The target is a cupin domain-containing protein from Archaea, a member of a family built around a small β-barrel. The binder is an antibody Fv with a heavy and a light chain.

Target sequence: MITRAVDTKTVKVTNKITRRMVVCGQKCQIIEFVLEKGAVIPAHRHPHEQIGYVQKGKLKMLIDGQISILTQGDGYWIEPNVEHEVEVLEDSIAIDVFSPPREDFKT

Starting design: VH: EVKLEESGGGLVQAGGSMKLSCVASGFKFKNWAMNWVRQSPEKGLEWVAEIAAKSEDYATHYAESVKGRFSISRDDSRSTVYLQMNNLRAEDTGIYYCTRQRDWPEPALDYWGQGTSVTVSS VL: DIVLTQSPASLAVSPGQRATISCRPSESLLKDGRNNLNWFQQKPGQPPKLLIYAGSRLQSGVPARFTGSGSGTDFSLNIHPMEEDDIAMYFCQQDNQYPYTFGGGTKLEIK

The predicted pose of the binder on its target:
């Protein structure tokens, strides 16, 4: 099954963060996050495994107490239930894959 | 552990002023929006004001009934949110709760303090 | 302002049975595919406690016997099976637009 970008819906999470579910399979889900400079995703955790990369921009990620600065092309792996926080240093686009799919992100 | 502790309530005459404080601990206060919600037997639960996190430029919003009289502010270095209440009226009487707003992944008022009582006498 | 009409105002339910509480907003709370409706429990002398957010999402630490359902202008909170610990006031709340507003509450008692 092919999903066309024009047929997907963008959801505003905060004034500076939007998400778009690109595609959802039975075991994996791809989410595009558009992140405005200065946005913060506060510290949180979830049972879903998360991997992703920075398509554009610059992010400061705090994963399990370790701080990293990521730029275009850099990837990250967040194991299930590992605490993480994101600070957006430049206007960014991040592509995230969740397994299993996030039910709260299907809409 | 997340804790929110309100203070500054009490008895005040109509037309008077009062400042409420809410001290937060157990989370990175600067990254979270904060709200005041009040409760009275006559009106139930009423949202009063919101102040956004620094990441949202500290944007403020007010219920129409308090706009121009109340001012919400925060001091991130002290992990404290304030509510300055001016020109108080009898209908402002109630229990004032400080509550933390989760913005991600979905908005919600996920932690509440125990409240501080405000009584406005005529 | 969005008015939230809760019904019934009071409800008595036997332990083990199903309690159903309704919340009807004056306009749709469905925005960008998300239902901006939350449910709170308040026991005497305590602040409200978040149970359900985004219409149907269970808050961490809340028992699975609490279920939120509905969309747009018609929402329900279900409690099944009912336990004595569930005696409380229940409020719906919308965060679709400012000012945020609450329902009038539903008192849940043991029958």
């Amino acid at each position: 099954m092919i999903t066309r970008a024009v047929d997907t819906k963008t959801v505003k999470v905060t004034n500076k963060i939007t998400r778009r579910m690109v595609v959802c399979g039975q075991k994996c889900q791809i989410i595009e996050f558009v992140l405005e400079k200065g946005a913060v995703i506060p510290a949180h955790r979830h049972p879903h495994e998360q991997i992703g990369y920075v398509q554009k921009g610059k992010l400061k990620m705090l994963i399990d107490g370790q701080i990293s600065i990521l730029t275009q092309g850099d990837g990250y792996w967040i194991e299930p239930n590992v605490e993480h926080e994101v600070e957006v240093l430049e206007d960014s686009i991040a592509i995230d894959v969740f397994s299993p799919p996030r039910e709260d992100f299907k809409t | 552990e997340v804790k929110l502790e309100e203070s500054g309530g009490g008895l005040v005459q109509a037309g008077g002023s009062m400042k409420l404080s809410c001290v937060a601990s157990g989370f990175k206060f600067k990254n979270w929006a904060m709200n005041w919600v009040r409760q009275s037997p006559e009106k139930g639960l009423e949202w009063v004001a919101e102040i956004a996190a620094k990441s949202e430029d500290y944007a403020t919003h007010y219920a129409e009934s308090v706009k121009g009289r109340f001012s919400i502010s925060r001091d991130d270095s002290r992990s404290t949110v304030y509510l300055q209440m001016n020109n108080l009226r009898a209908e402002d009487t109630g229990i004032y709760y400080c509550t933390r707003q989760r913005d991600w992944p979905e908005p919600a008022l996920d932690y509440w303090g125990q409240g501080t009582s405000v009584t406005v006498s005529s | 302002d969005i008015v939230l009409t809760q019904s019934p105002a009071s409800l008595a339910v036997s332990p083990g049975q199903r309690a159903t509480i309704s919340c009807r907003p004056s306009e749709s709370l469905l925005k960008d595919g998300r239902n901006n409706l939350n449910w709170f429990q308040q026991k005497p002398g305590q602040p409200p406690k978040l149970l359900i957010y985004a219409g149907s999402r269970l808050q961490s630490g809340v028992p699975a016997r609490f279920t939120g359902s509905g969309s747009g202008t018609d929402f329900s909170l279900n409690i099944h099976p009912m336990e004595e610990d569930d005696i409380a006031m229940y409020f719906c709340q919308q965060d679709n637009q400012y000012p945020y507003t609450f329902g009038g509450g539903t008192k849940l008692e043991i029958k």

The site on the target combines strand residues such as Val13, Ile17, Val40, Ile41 and Glu85, loop residues such as Lys16, Pro42 and His44, and a helical stretch from Glu103 to Phe105. Antibody residues are labelled heavy or light and numbered sequentially along each chain. All structures and binding outcomes here are computational estimates, and none has been measured. Each mutant is compared with the baseline, the best design up to that point.

## Mutant 1: heavy W104T and light R34A

Does the mutant with heavy W104T and light R34A hold onto the target as well as the starting design?

Prediction: No, it holds on less well.

In the baseline, heavy Trp104 of CDR-H3 lies against the target's Val13, Phe33, Ile41, His44 and Phe105. Threonine is much too small to cover that largely nonpolar surface. Light Arg34 of CDR-L1 sits near the target's Arg19, so alanine should, if anything, relieve a repulsion. Losing the indole ring is the likelier cause, but the edits come together and the mutant cannot be placed reliably on the target. Neither is kept.

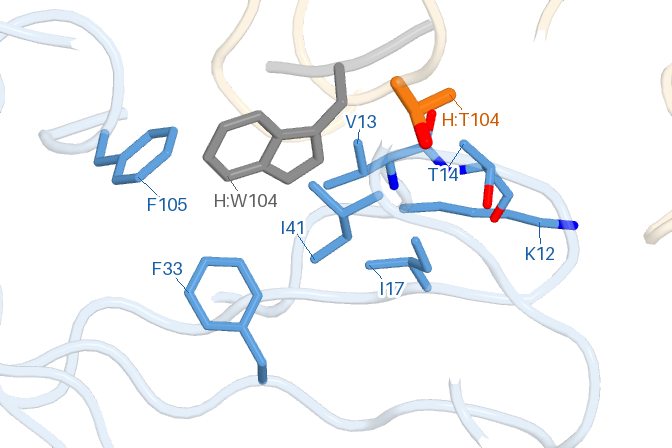
Heavy W104T, laid onto the earlier design's pose near target Val13, Phe33, Ile41 and Phe105, with the old side chain gray, the new one orange and target residues blue. Here and below, any dashes link polar atoms that lie close in one sampled model; the text follows the consensus of the predictions, so the two can differ.

## Mutant 2: heavy N31W

How does heavy N31W look for binding?

Prediction: Promising, as binding improves.

Heavy Asn31 of CDR-H1 touches the target's Val40 and Pro42 and hydrogen-bonds to its Glu85. Tryptophan gives up the hydrogen bond, keeps the other contacts and reaches target Glu87. Heavy Glu56 also comes to rest against target Asn15. A broad ring suits valine and proline, and covering them probably outweighs the lost polar bond. N31W joins the baseline.

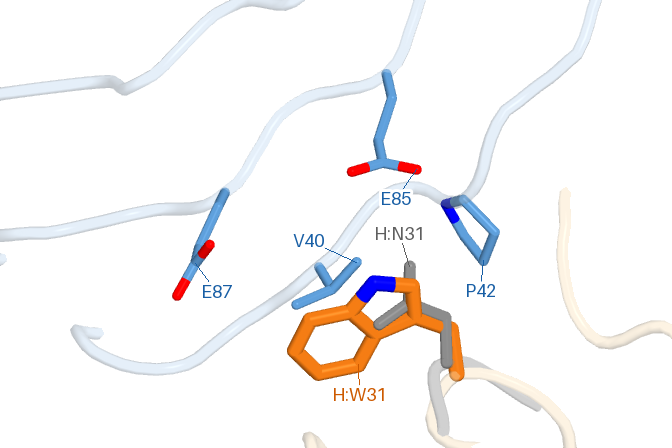
Heavy N31W with target Val40, Pro42, Glu85 and Glu87.

## Mutant 3: heavy D57E and P105D

How would you rate heavy D57E with heavy P105D as a change to binding?

Prediction: Harmful, most likely.

Heavy Asp57 of CDR-H2 forms a salt bridge with target Lys16, and heavy Pro105 of CDR-H3 leans on target Phe105. Glutamate keeps the charge at 57 on a longer arm, while aspartate at 105 swaps a rigid, nonpolar ring for a charge. No dependable bound structure emerges to show which edit matters, and the baseline stands.

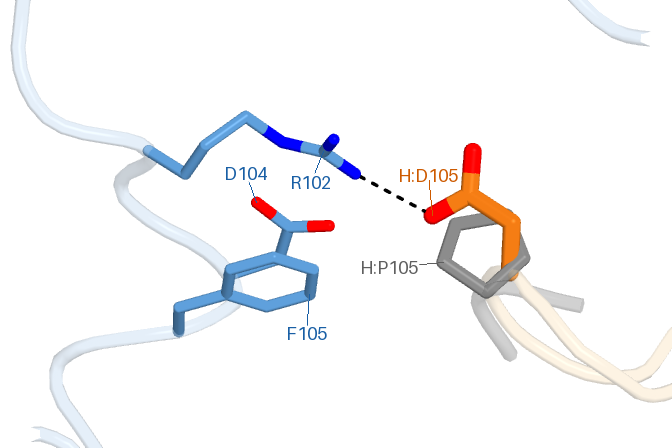
Heavy P105D with target Arg102, Asp104 and Phe105.

## Mutant 4: heavy S55D

Up, down or flat: where does binding go after heavy S55D?

Prediction: Down, and by a lot.

Heavy Ser55 of CDR-H2 makes a backbone hydrogen bond to target Lys16 and fits against target Ala39 and Val40. Aspartate is larger and costly to strip of water, so it may sit badly beside these nonpolar residues despite the nearby lysine. That is an inference, since the mutant's position on the target is uncertain. Serine stays.

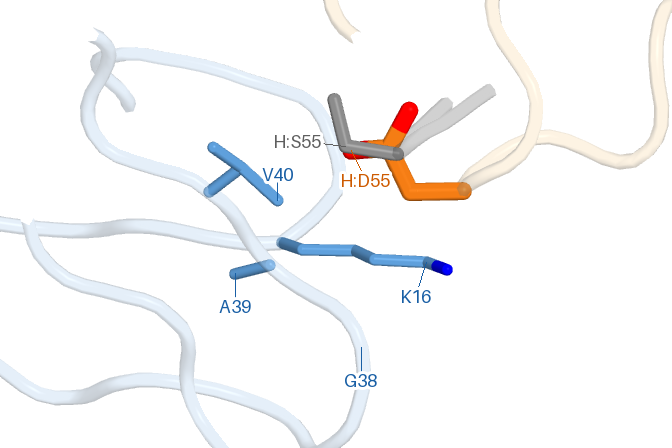
Heavy S55D with target Lys16, Gly38, Ala39 and Val40.

## Mutant 5: heavy W31Y

Can you tell whether heavy W31Y improves or worsens binding?

Prediction: It worsens it sharply.

Heavy Trp31 spans the target's Val40, Pro42 and Glu87. With tyrosine, the model finds no convincing way to dock the antibody. Being aromatic is apparently not enough, and the breadth or shape of the indole may be what fits this patch. Tryptophan remains.

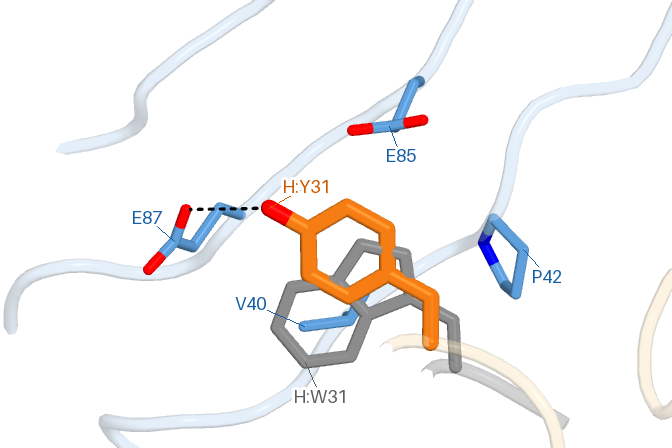
Heavy W31Y with target Val40, Pro42, Glu85 and Glu87.

## Mutant 6: heavy P105E

Does the heavy P105E mutant grip the target as well as the baseline?

Prediction: No, its grip is weaker.

Glutamate removes the proline ring that touches target Phe105, frees the CDR-H3 backbone and brings negative charge toward target Asp104. Any of these could cost something in this baseline, but there is no trustworthy complex to decide among them. The edit is dropped.

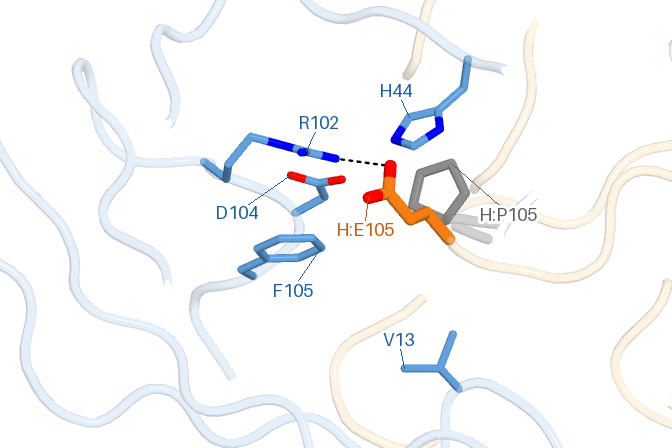
Heavy P105E with target Val13, His44, Arg102, Asp104 and Phe105.

## Mutant 7: heavy D57E and D110A

How do heavy D57E and heavy D110A look together?

Prediction: Very promising, with a large gain in binding.

Heavy Glu57 keeps the salt bridge to target Lys16, and heavy 110, in CDR-H3, has no lasting contact with the target as either residue. The changes appear elsewhere. Heavy Asp103 now meets target His44, heavy Trp104 reaches target Pro42, and light Asp32 touches target Val11. Meanwhile heavy Ser55 leaves target Ala39, and heavy Glu56 loses its contacts with target Asn15.

The longer acid may let the antibody settle differently, or alanine may reshape CDR-H3. Neither edit can take the credit alone, and both enter the baseline.

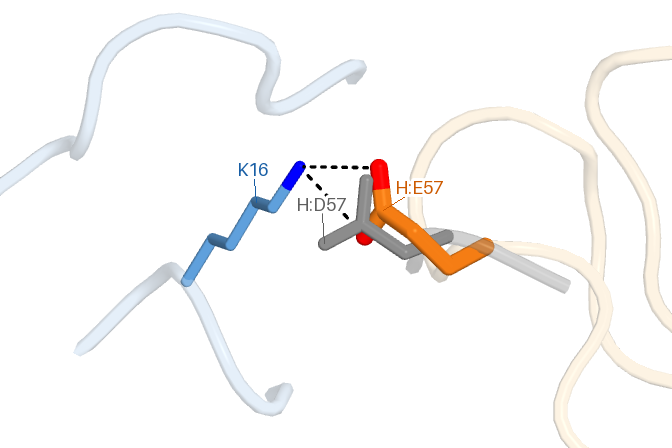
Heavy D57E with target Lys16.

## Mutant 8: heavy S55W

What rating does heavy S55W earn for its effect on binding?

Prediction: Probably harmful.

Tryptophan keeps serine's backbone hydrogen bond to target Lys16 and its contact with Val40, and also presses against the target's Lys16 and Ala39. Heavy Trp31 gains a hydrogen bond to target Glu85, and heavy Pro105 reaches target Val13. However, the salt bridge from heavy Glu57 to target Lys16 disappears. The bulky ring may disturb that pairing, at a cost the added contacts do not repay. Serine is retained.

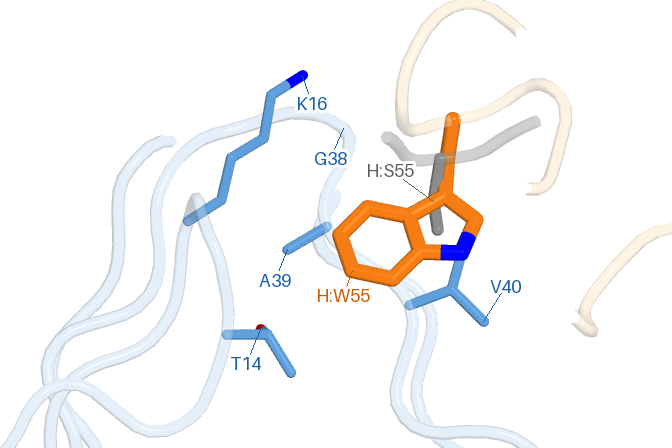
Heavy S55W with target Thr14, Lys16, Gly38, Ala39 and Val40.

## Mutant 9: heavy Y58S

After heavy Y58S, is binding up, down or flat?

Prediction: Up.

Neither tyrosine nor serine at this CDR-H2 position stays in touch with the target. Nearby, though, heavy Glu56 regains a hydrogen bond to the backbone of target Asn15. The effect looks indirect, perhaps because removing the ring lets the loop adjust. Y58S is carried forward.

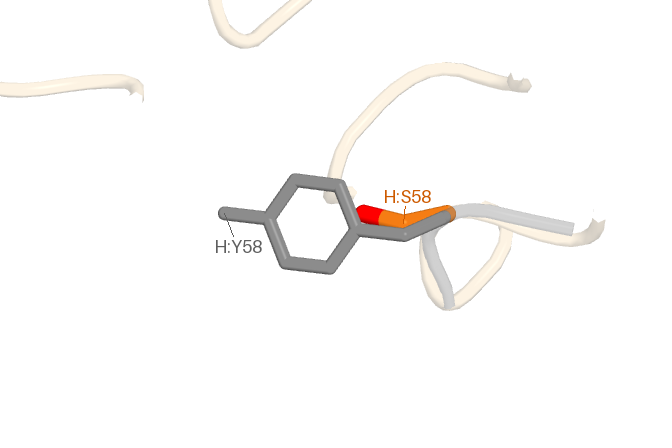
Heavy Y58S, with no target residue close enough to be drawn.

## Mutant 10: heavy E56K and W104F

Do heavy E56K and heavy W104F together improve or worsen binding?

Prediction: They worsen it greatly.

Heavy Glu56 hydrogen-bonds to target Thr14 and the backbone of target Asn15. Lysine reverses its charge, cannot accept hydrogen bonds with its side chain and may be repelled by target Lys16. Heavy Trp104 now contacts the target's Val13, Ile17, Phe33, Ile41, Pro42 and His44, a surface that phenylalanine would cover less fully. Either edit could be responsible, and the binding mode is left unresolved. Both are discarded.

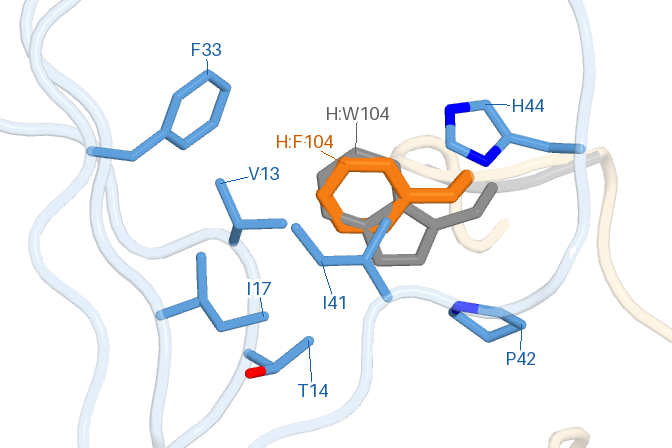
Heavy W104F with target Val13, Ile17, Phe33, Ile41, Pro42 and His44.

## Mutant 11: light D32E and R57K

With light D32E and light R57K, does the antibody hold on as well as before?

Prediction: No, it holds less firmly.

Both edits preserve charge. In CDR-L1, light Glu32 keeps the contact with target Val11 and the backbone hydrogen bond to target Thr107, but loses aspartate's salt bridge to target Lys9. In CDR-L2, light Arg57 lies along the target's Glu103 and Asp104, whereas lysine makes no consistent contact. Side-chain length and shape seem to matter as well as charge, though the two losses cannot be weighed separately. The baseline is unchanged.

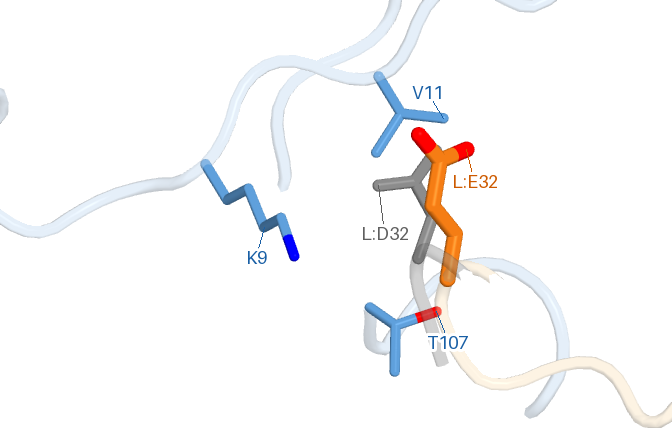
Light D32E with target Lys9, Val11 and Thr107.

## Mutant 12: heavy E56Q and light G33E

What is the outlook for binding with heavy E56Q and light G33E?

Prediction: Very poor, as binding deteriorates markedly.

Heavy Gln56 loses glutamate's hydrogen bonds to the target's Thr14 and Asn15 and only grazes the latter. Light Gly33 of CDR-L1 just brushes target Thr107, while glutamate rests against it and forms a salt bridge with target Lys9. Heavy Pro105 also gains target Val13.

Against those gains, heavy Glu57 loses its bridge to target Lys16, heavy Trp104 leaves target His44, and light Asp32 leaves target Val11. One or both edits appear to shift the antibody out of its established fit, so neither is adopted.

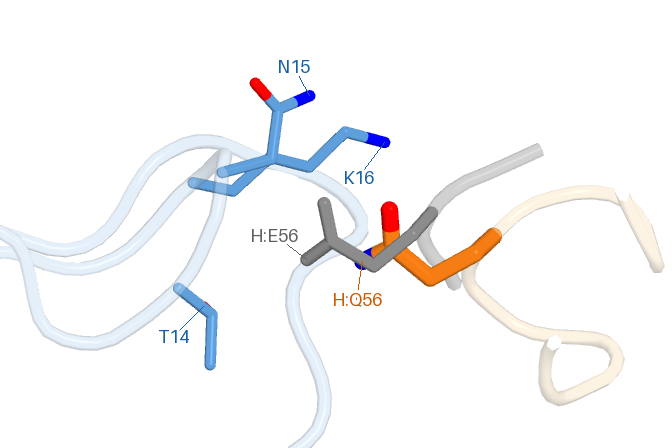
Heavy E56Q with target Thr14, Asn15 and Lys16.

## Mutant 13: heavy W31Y and D103I

How do heavy W31Y and heavy D103I rate as a change to binding?

Prediction: Very harmful, most likely.

In this baseline, heavy Trp31 rests on target Val40, and heavy Asp103 of CDR-H3 touches target His44. The mutant yields no credible bound arrangement. W31Y alone already caused a large predicted loss, so it may account for this one, and little can be concluded about isoleucine at 103. Both edits are set aside.

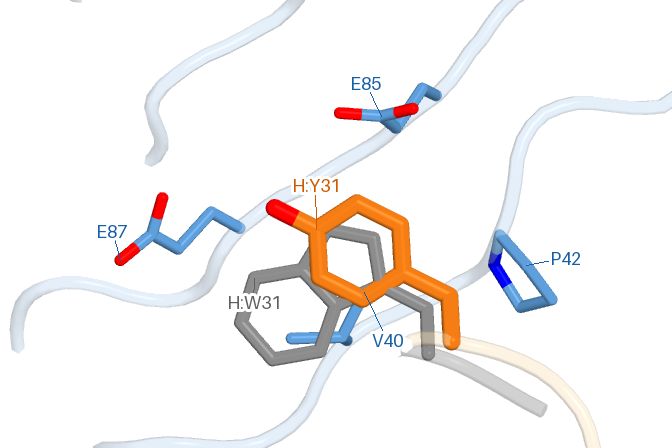
Heavy W31Y with target Val40, Pro42, Glu85 and Glu87.

## Mutant 14: heavy P105D

Does binding go up, go down or stay flat with heavy P105D alone?

Prediction: It goes up.

Heavy Asp105 gives up proline's contact with target Phe105 and sits near the like-charged target Asp104, so its own contacts do not explain the gain. Its neighbor, heavy Trp104, newly touches target Thr14, which hints that the loop seats the indole differently.

Mutants 3 and 6 also put an acid here and were predicted to bind less well, but both lacked heavy D110A and Y58S. The effect of this position may depend on the surrounding design. P105D enters the baseline.

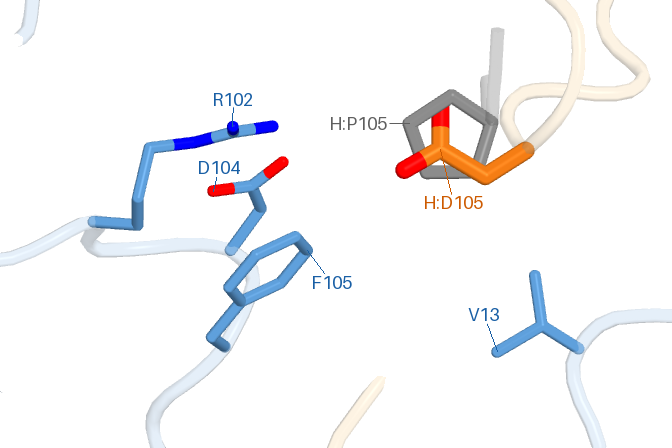
Heavy P105D with target Val13, Arg102, Asp104 and Phe105.

## Mutant 15: heavy S55L

Would you say heavy S55L improves or worsens binding?

Prediction: It worsens it substantially.

Leucine still touches target Val40, but the backbone hydrogen bond to target Lys16 is gone. So are the salt bridge from heavy Glu57 to that lysine and the contact between light Asp32 and target Val11. Acidic, aromatic and aliphatic replacements have all lowered predicted binding here, which suggests that the loop needs a small residue to line up with Lys16. Serine stays.

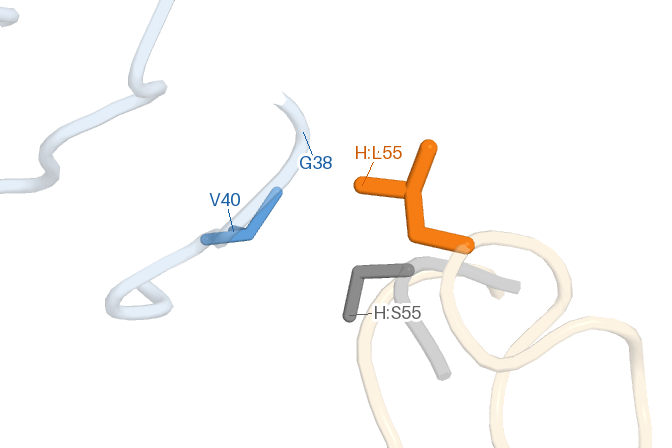
Heavy S55L with target Gly38 and Val40.

## What the target wants

The best design is mutant 14, which carries heavy N31W, D57E, Y58S, P105D and D110A. It is predicted to bind far better than the starting design, and its interface is modelled with confidence.

Final design: VH: EVKLEESGGGLVQAGGSMKLSCVASGFKFKWWAMNWVRQSPEKGLEWVAEIAAKSEESATHYAESVKGRFSISRDDSRSTVYLQMNNLRAEDTGIYYCTRQRDWDEPALAYWGQGTSVTVSS VL: DIVLTQSPASLAVSPGQRATISCRPSESLLKDGRNNLNWFQQKPGQPPKLLIYAGSRLQSGVPARFTGSGSGTDFSLNIHPMEEDDIAMYFCQQDNQYPYTFGGGTKLEIK

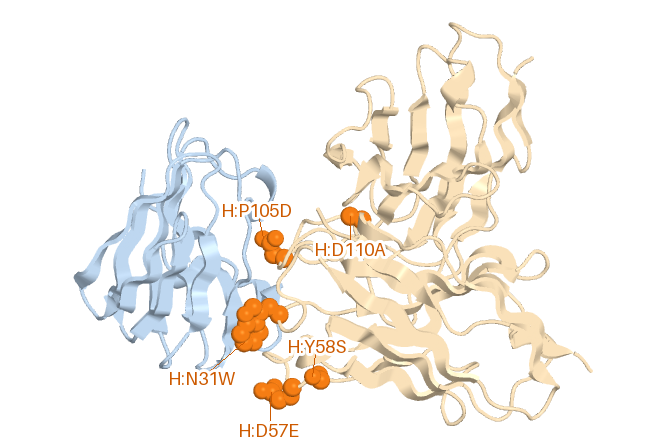
The whole final complex, with the target pale blue, the binder pale orange and the side chains that differ from the start as orange spheres.

The predictions favor an interface carried mainly by the heavy chain. Heavy Trp104 covers the target's Val13, Thr14, Ile17, Ile41, Pro42 and His44, although its smaller replacements were only tried alongside other edits. Heavy Trp31 lies over target Val40 and Pro42, with heavy Trp32 also on Pro42. Heavy Lys28, never varied, pairs with target Glu85.

Facing the target's Thr14 to Lys16, the predictions favor a small serine at heavy 55, glutamate at heavy 56 for hydrogen bonding, and glutamate at heavy 57 for the salt bridge. Light Asp32 and Arg57 add contacts with target Val11 and Asp104, respectively. Heavy Ser58 and Asp105 seem to help indirectly, the latter only in the later design, and heavy Ala110 is supported only together with Glu57.

The predictions argue against tyrosine at heavy 31, larger residues at heavy 55 and, less firmly, shrinking heavy Trp104 or removing the charge of heavy Glu56. They also discourage assuming that a same-charge swap is harmless, or adding new contacts at the price of the salt bridge to target Lys16.